Interviewer: The target is a muconolactone Delta-isomerase family protein from Rhodococcus opacus: MKEFLVEMRTAVPESVDPAVRSRLGDDKSAAIARLTEEGKVTRLRRTSDDNKPYTIGFWTANDQVEFRQLIEQLPMYPWMRITMRPLTSHRFDPSRMS

The starting nanobody, numbered sequentially like the target, is: QVQLQESGGGLVQAGGSLRLSCAASGSSIKIDVVTWYRQAPGKQREWVATMGRNDYKIYASSVEGRFTLSRDNAKNTVYLQMNSLKPEDTAVYYCNLRLEDTDYWGQGTQVTVSS

Backbone model:
């Protein structure tokens, strides 16, 4: 099992009608809840560049192939730009020192 | 150097059908996302339909039930089947393909639906 630092920028087109937007939002909430229950998403944070907000998260998966499959199943995936970096343990990680 | 070729547009009477094609050449990279947009004269470009990996598909409410996305991976080609066409579907239709993190746009194909 490996950990990934993930940046997610989502831009749903303005012309997507309200009914479709609402359905996407509901499906997104359900997908994130399921991934959290499975331990695949461990932390989500909001941040911004030049007042353009985006999401940073910690994800776990067996490898990059599984991670890619998890991301591709998100309802808003077609409008997401995703970068990811594999992570390894840090000897000074506070969770290791307790 | 990916090249996109859109085709299949034309003039059709209301109630008719057209099949648009968008073919990618010059790349061995798999198509990640396909999106069709359309733009009528004097209007903003609007989203029509999107297909991601694993063939899940989503459509604008105005076209759901009438338009169908499909693809032929052997030909690196995607299709938009447009049935029960209405005059309000008249527009230039654009294909957008995402290969990894890069978007490629076609030049557009005109669809005209006469009453």

Designer: All structures and binding outcomes here are computed, not measured.

Interviewer: What is Thr50 to Ile, in the nanobody's CDR2, likely to do to binding?

Designer: Likely nothing. Both side chains rest against the target's Pro78 and Trp79, so the hydroxyl seems dispensable. Small contact changes elsewhere bring no net gain, and the starting design remains our reference, the best so far.

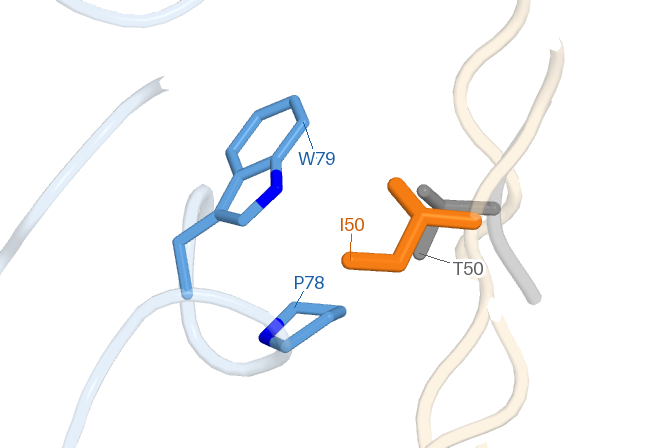
Thr50 to Ile beside the target's Pro78 and Trp79, with the old side chain gray, the new one orange and target residues blue. These views use one predicted model apiece and draw its polar contacts as dashes; the text goes by what most predictions agree on, which may be fewer bonds.

Interviewer: Does Arg98 to Glu, in CDR3, compromise binding?

Designer: Yes, severely, by prediction. Arginine hydrogen-bonds to the backbone of the target's Tyr77 and Met80. Glutamate might seem to suit the target's nearby Arg81, but it cannot donate those bonds, which may be why no reliable complex emerges.

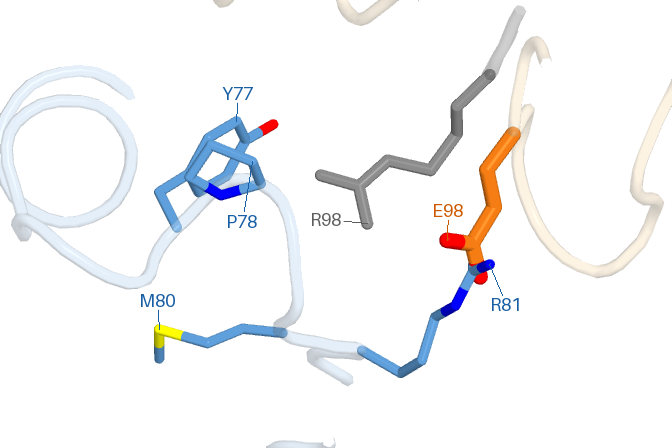
Arg98 to Glu, laid onto the earlier pose, with the target's Tyr77, Pro78, Met80 and Arg81.

Interviewer: Is binding enhanced by Lys57 to Arg, in CDR2?

Designer: No, predicted binding is essentially unaltered. The charge stays positive, and neither residue makes lasting contact with the target.

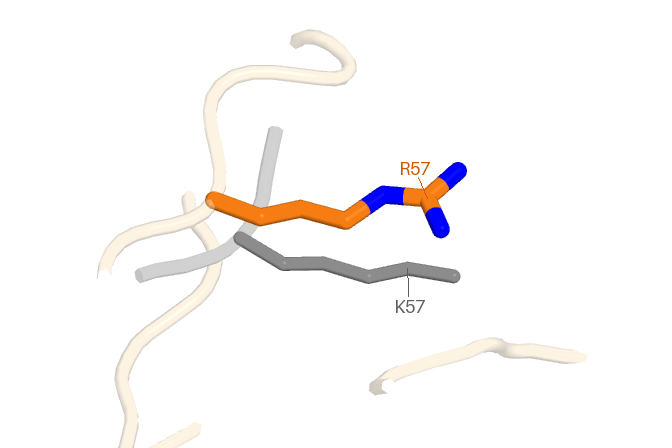
Lys57 to Arg, with no target residue close enough to show.

Interviewer: Would you say Arg53 to Ser, also in CDR2, outperforms the reference?

Designer: No, its computed performance is on par. Arginine lies against the target's Glu72 and forms a salt bridge with it. Serine offers a hydrogen bond instead, which apparently suffices.

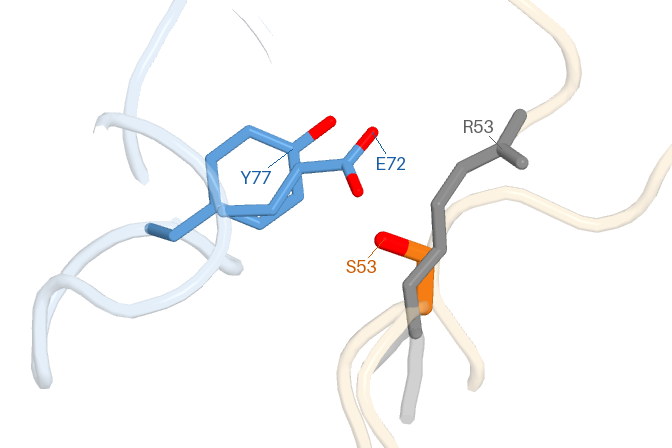
Arg53 to Ser near the target's Glu72 and Tyr77.

Interviewer: Predict which way Arg98 to Lys shifts affinity.

Designer: Upward; affinity likely rises a lot. Lysine keeps the hydrogen bond to the target's Met80 backbone, gives up the one to Tyr77, and settles against Tyr77 and Pro78. It also avoids arginine's close approach to the like-charged target Arg81, which plausibly helps. The nanobody's Tyr37 and Tyr56 gain hydrogen bonds to the target's Trp79 and Asp27, respectively, while its Asp32 lets go of Tyr77. This mutant becomes the reference.

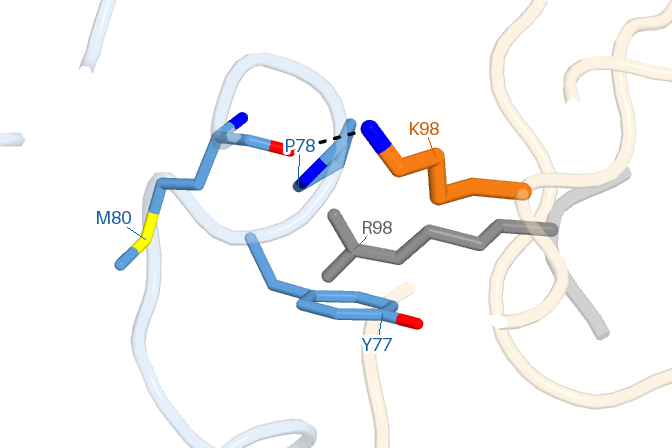
Arg98 to Lys, with the old binder laid onto the new pose, beside the target's Tyr77, Pro78 and Met80.

Interviewer: With Lys57 to Thr, does the nanobody hold on as well as before?

Designer: No, it is expected to hold on less well. Neither residue steadily touches the target, but the neighboring Ile58 loses contact with the target's Arg23. The effect may be indirect, through the shape of CDR2.

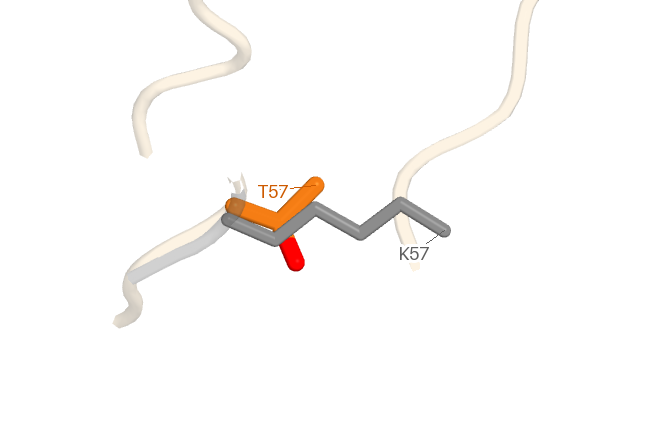
Lys57 to Thr, with no target residue near enough to draw.

Interviewer: What is Tyr59 to Glu, in CDR2, likely to do?

Designer: Likely nothing. Tyrosine only grazes the target's Val20 and Arg23, and glutamate just brushes Val20, so there is little to lose.

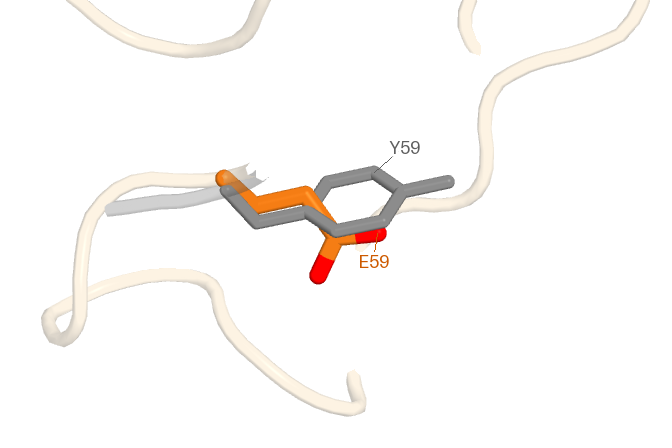
Tyr59 to Glu, with no target residue in drawing range.

Interviewer: Does pairing Arg53 to Lys with Leu99 to Ile, in CDR3, compromise binding?

Designer: Yes, the predicted loss is large. Lys53 keeps the salt bridge to the target's Glu72 but leaves Gln73, and Ile99 loses leucine's faint touch on the target's Tyr77. The nanobody's Asp101 even gains a salt bridge to the target's Arg68. These contacts don't explain such a drop, and neither substitution can be singled out here.

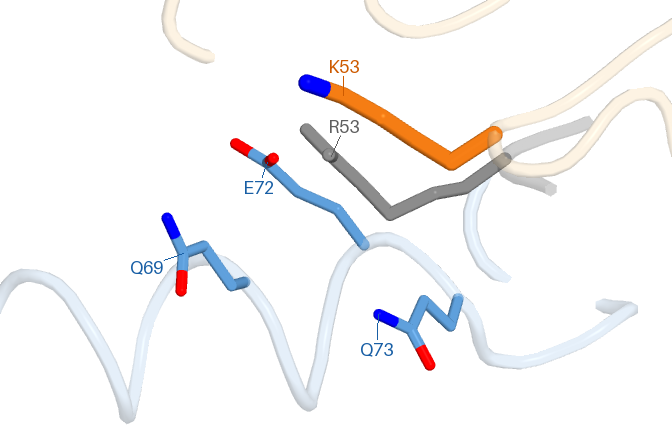
Arg53 to Lys near the target's Gln69, Glu72 and Gln73.

Interviewer: Is binding enhanced by Arg53 to Pro together with Lys98 to Gln?

Designer: No, it is greatly diminished in the model. Pro53 sits against the target's Glu72 and Tyr77 without a salt bridge. Gln98 loses the bond to the target's Met80 backbone and only skims Pro78. The nanobody shifts, and its Tyr37 no longer hydrogen-bonds to the target's Trp79. Losing lysine's charged donor could be responsible, but so could proline's constraint on CDR2.

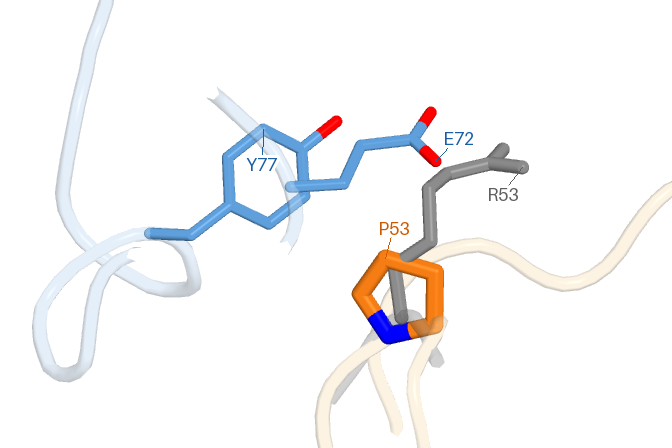
Arg53 to Pro, with the old binder laid onto the new pose, near the target's Glu72 and Tyr77.

Interviewer: Would you say Ile58 to Phe, in CDR2, plus Asp103 to Glu, in CDR3, outperforms the reference?

Designer: No, it is predicted to fall far short, with no dependable binding arrangement. Ile58 fits against the target's helical Val20, Arg23 and Leu24, whereas Asp103 hardly reaches the target's Pro78. A bulky ring may crowd that helix, though the two substitutions aren't separated.

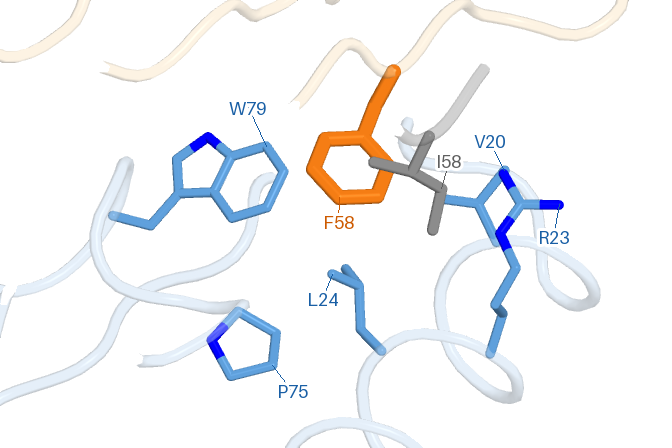
Ile58 to Phe with the target's Val20, Arg23, Leu24, Pro75 and Trp79.

Interviewer: Predict which way affinity moves with Arg53 to Lys plus Glu100 to Phe, in CDR3.

Designer: Upward; affinity likely rises. Lys53 preserves arginine's contacts with the target's Glu72 and Gln73, including the salt bridge. Phe100 keeps glutamate's main-chain hydrogen bond to the target's Tyr77 and adds contacts with Phe67, Arg68, Ile71 and Ile82. An aromatic ring suits that largely hydrophobic patch and is the probable source of the gain, though it isn't tested alone. Lys53 appearing here also casts suspicion on Ile99 in the earlier pair. Both substitutions enter the reference.

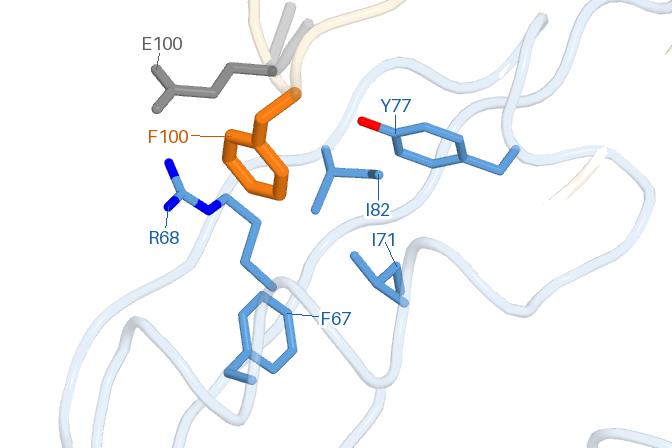
Glu100 to Phe among the target's Phe67, Arg68, Ile71, Tyr77 and Ile82.

Interviewer: Does the Tyr59 to Phe mutant hold on as well as before?

Designer: Yes, just as well, by prediction. Either ring only brushes the target's Val20, and the hydroxyl has no evident job.

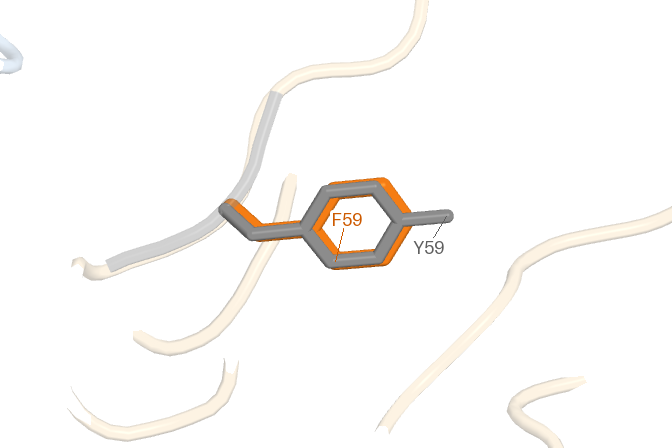
Tyr59 to Phe, with no target residue close enough to show.

Interviewer: What is Asp101 to Asn, in CDR3, likely to do to binding?

Designer: Likely enhance it. Aspartate has no stable target contact. Asparagine lies along the target's strand at Arg81 and Ile82 and hydrogen-bonds to the Ile82 backbone. A neutral amide can donate a hydrogen bond and is easier to bury than a carboxylate, which may explain the gain. Although the nanobody's Val33 leaves the target's Pro78, this becomes the reference.

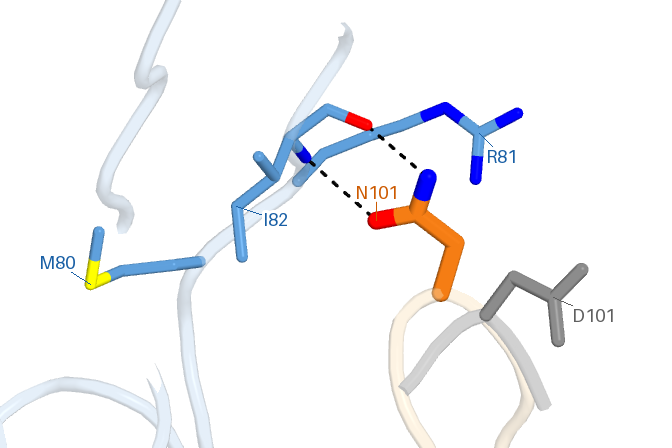
Asp101 to Asn beside the target's Met80, Arg81 and Ile82.

Interviewer: Does Gly52 to Leu, in CDR2, compromise binding?

Designer: No, it matches the reference in the prediction. Leucine reaches the target's Gln73 and Pro78, where glycine made no steady contact, but the neighboring Lys53 loses its salt bridge to the target's Glu72. The two effects may cancel.

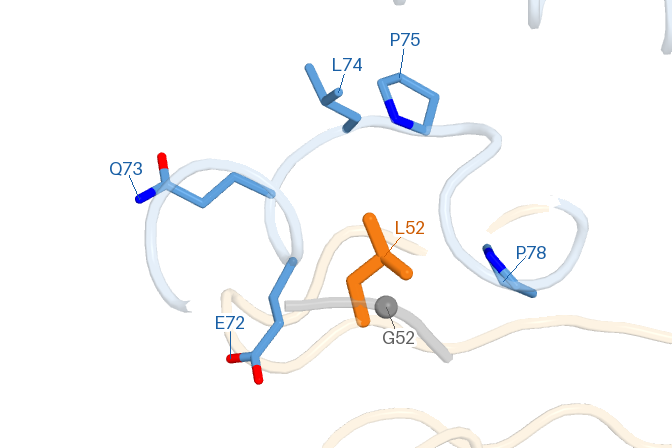
Gly52 to Leu near the target's Glu72, Gln73, Pro75 and Pro78.

Interviewer: Is binding enhanced by Asp32 to Thr, in CDR1?

Designer: No, modelled binding is essentially unaltered. Threonine removes a negative charge near the target's Glu72 and makes only glancing contact with it. The nanobody's Val33 picks up the target's Glu72 and Pro78, but its Phe100 slips off Phe67, perhaps offsetting any benefit.

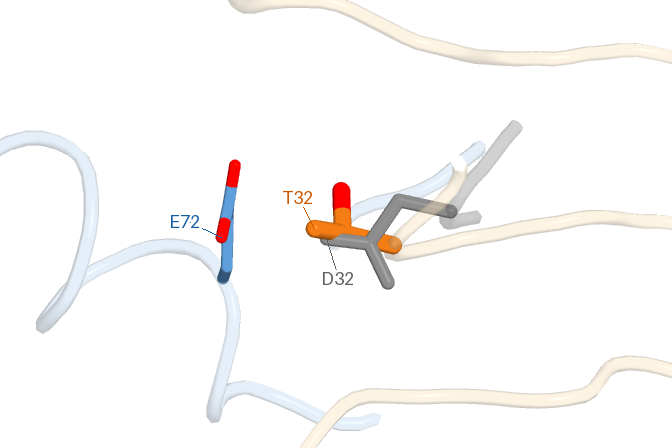
Asp32 to Thr near the target's Glu72.

Interviewer: Would you say Lys30 to Arg, also in CDR1, outperforms the reference?

Designer: No, they are predicted to be on par. The charge is conserved, and neither side chain consistently meets the target.

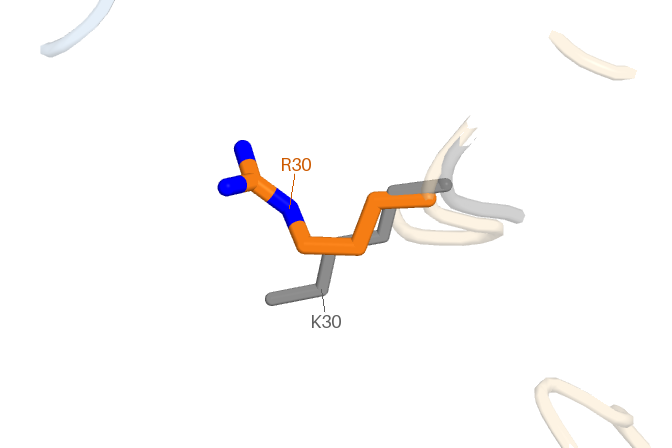
Lys30 to Arg, with no target residue near enough to draw.

Interviewer: Predict the shift in affinity from Tyr56 to Phe, in CDR2, with Asn101 to Ile.

Designer: Downward; affinity likely drops sharply. Phe56 lacks the hydroxyl that bonds to the target's Asp27, and moves from Asp27 and Pro75 to Trp79. Ile101 still touches the target's Ile82 but loses the backbone bond and the Arg81 contact. The pose changes, and the nanobody's Tyr37 and Trp47 lose their hydrogen bonds to the target's Trp79 and Ser15. Each substitution removes a polar anchor, so either could contribute.

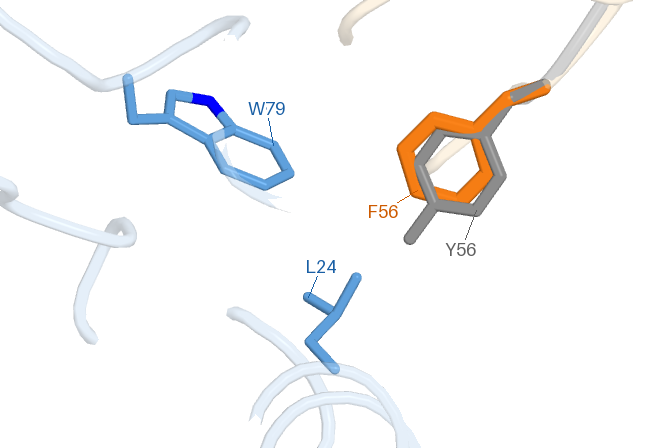
Tyr56 to Phe, with the old binder laid onto the new pose, near the target's Leu24 and Trp79.

Interviewer: Does the Tyr56 to Met mutant hold on as well as before?

Designer: No, it is expected to hold on less well. Methionine loses the bond to the target's Asp27 and scarcely meets Pro75, and the nanobody's Glu64 loses its salt bridge to the target's Arg23. This single substitution suggests that tyrosine's ring and hydroxyl are useful here.

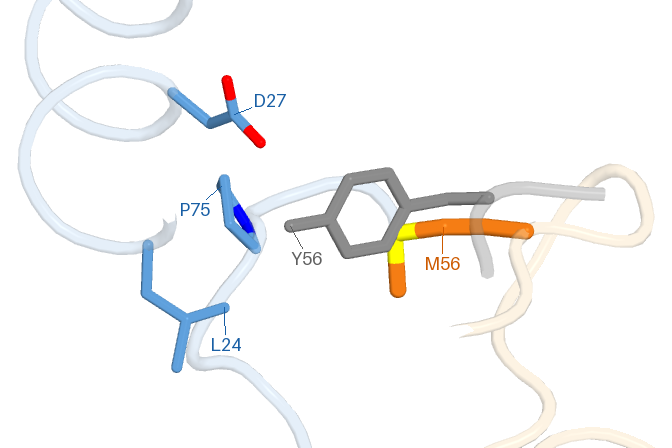
Tyr56 to Met near the target's Leu24, Asp27 and Pro75.

Interviewer: Which design comes out best overall?

Designer: The one carrying Arg53 to Lys, Arg98 to Lys, Glu100 to Phe and Asp101 to Asn. It is predicted to bind far better than the start, with a confidently modelled interface.

Its sequence is: QVQLQESGGGLVQAGGSLRLSCAASGSSIKIDVVTWYRQAPGKQREWVATMGKNDYKIYASSVEGRFTLSRDNAKNTVYLQMNSLKPEDTAVYYCNLKLFNTDYWGQGTQVTVSS

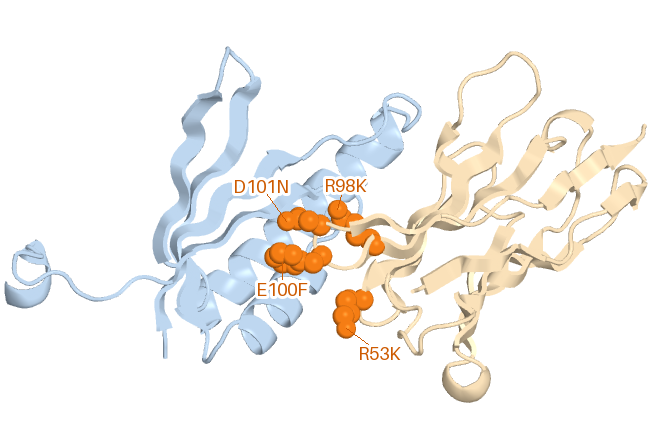
The whole final complex, with the target pale blue, the binder pale orange and the side chains that differ from the start as orange spheres.

Interviewer: So what does this target want from a binder?

Designer: In CDR3, the predictions favor lysine at 98, against the target's Tyr77 and Pro78 and bonding to the Met80 backbone. They favor phenylalanine at 100 for the target's patch around Phe67, Ile71 and Ile82, and a neutral amide at 101 for the Ile82 backbone.

In CDR2, they favor Tyr56 for the target's Asp27 and a compact hydrophobic Ile58 for its Val20, Arg23 and Leu24. Position 53 can meet the target's Glu72 with a positive charge or a hydroxyl. The framework contributes too, though its residues aren't varied: Tyr37 and Trp47 engage the target's Trp79, Trp47 also its Ser15, Val16 and Val20, Ser61 its Asp17, and Glu64 its Arg23.

The nanobody's positions 30, 32, 50, 52 and 59 tolerate the substitutions tried without predicted gain. The predictions argue against glutamate at 98, methionine at 56 and threonine at 57. Pro53, Phe56, Phe58, Gln98, Ile99, Ile101 and Glu103 also merit caution, though each fares poorly only as half of a pair.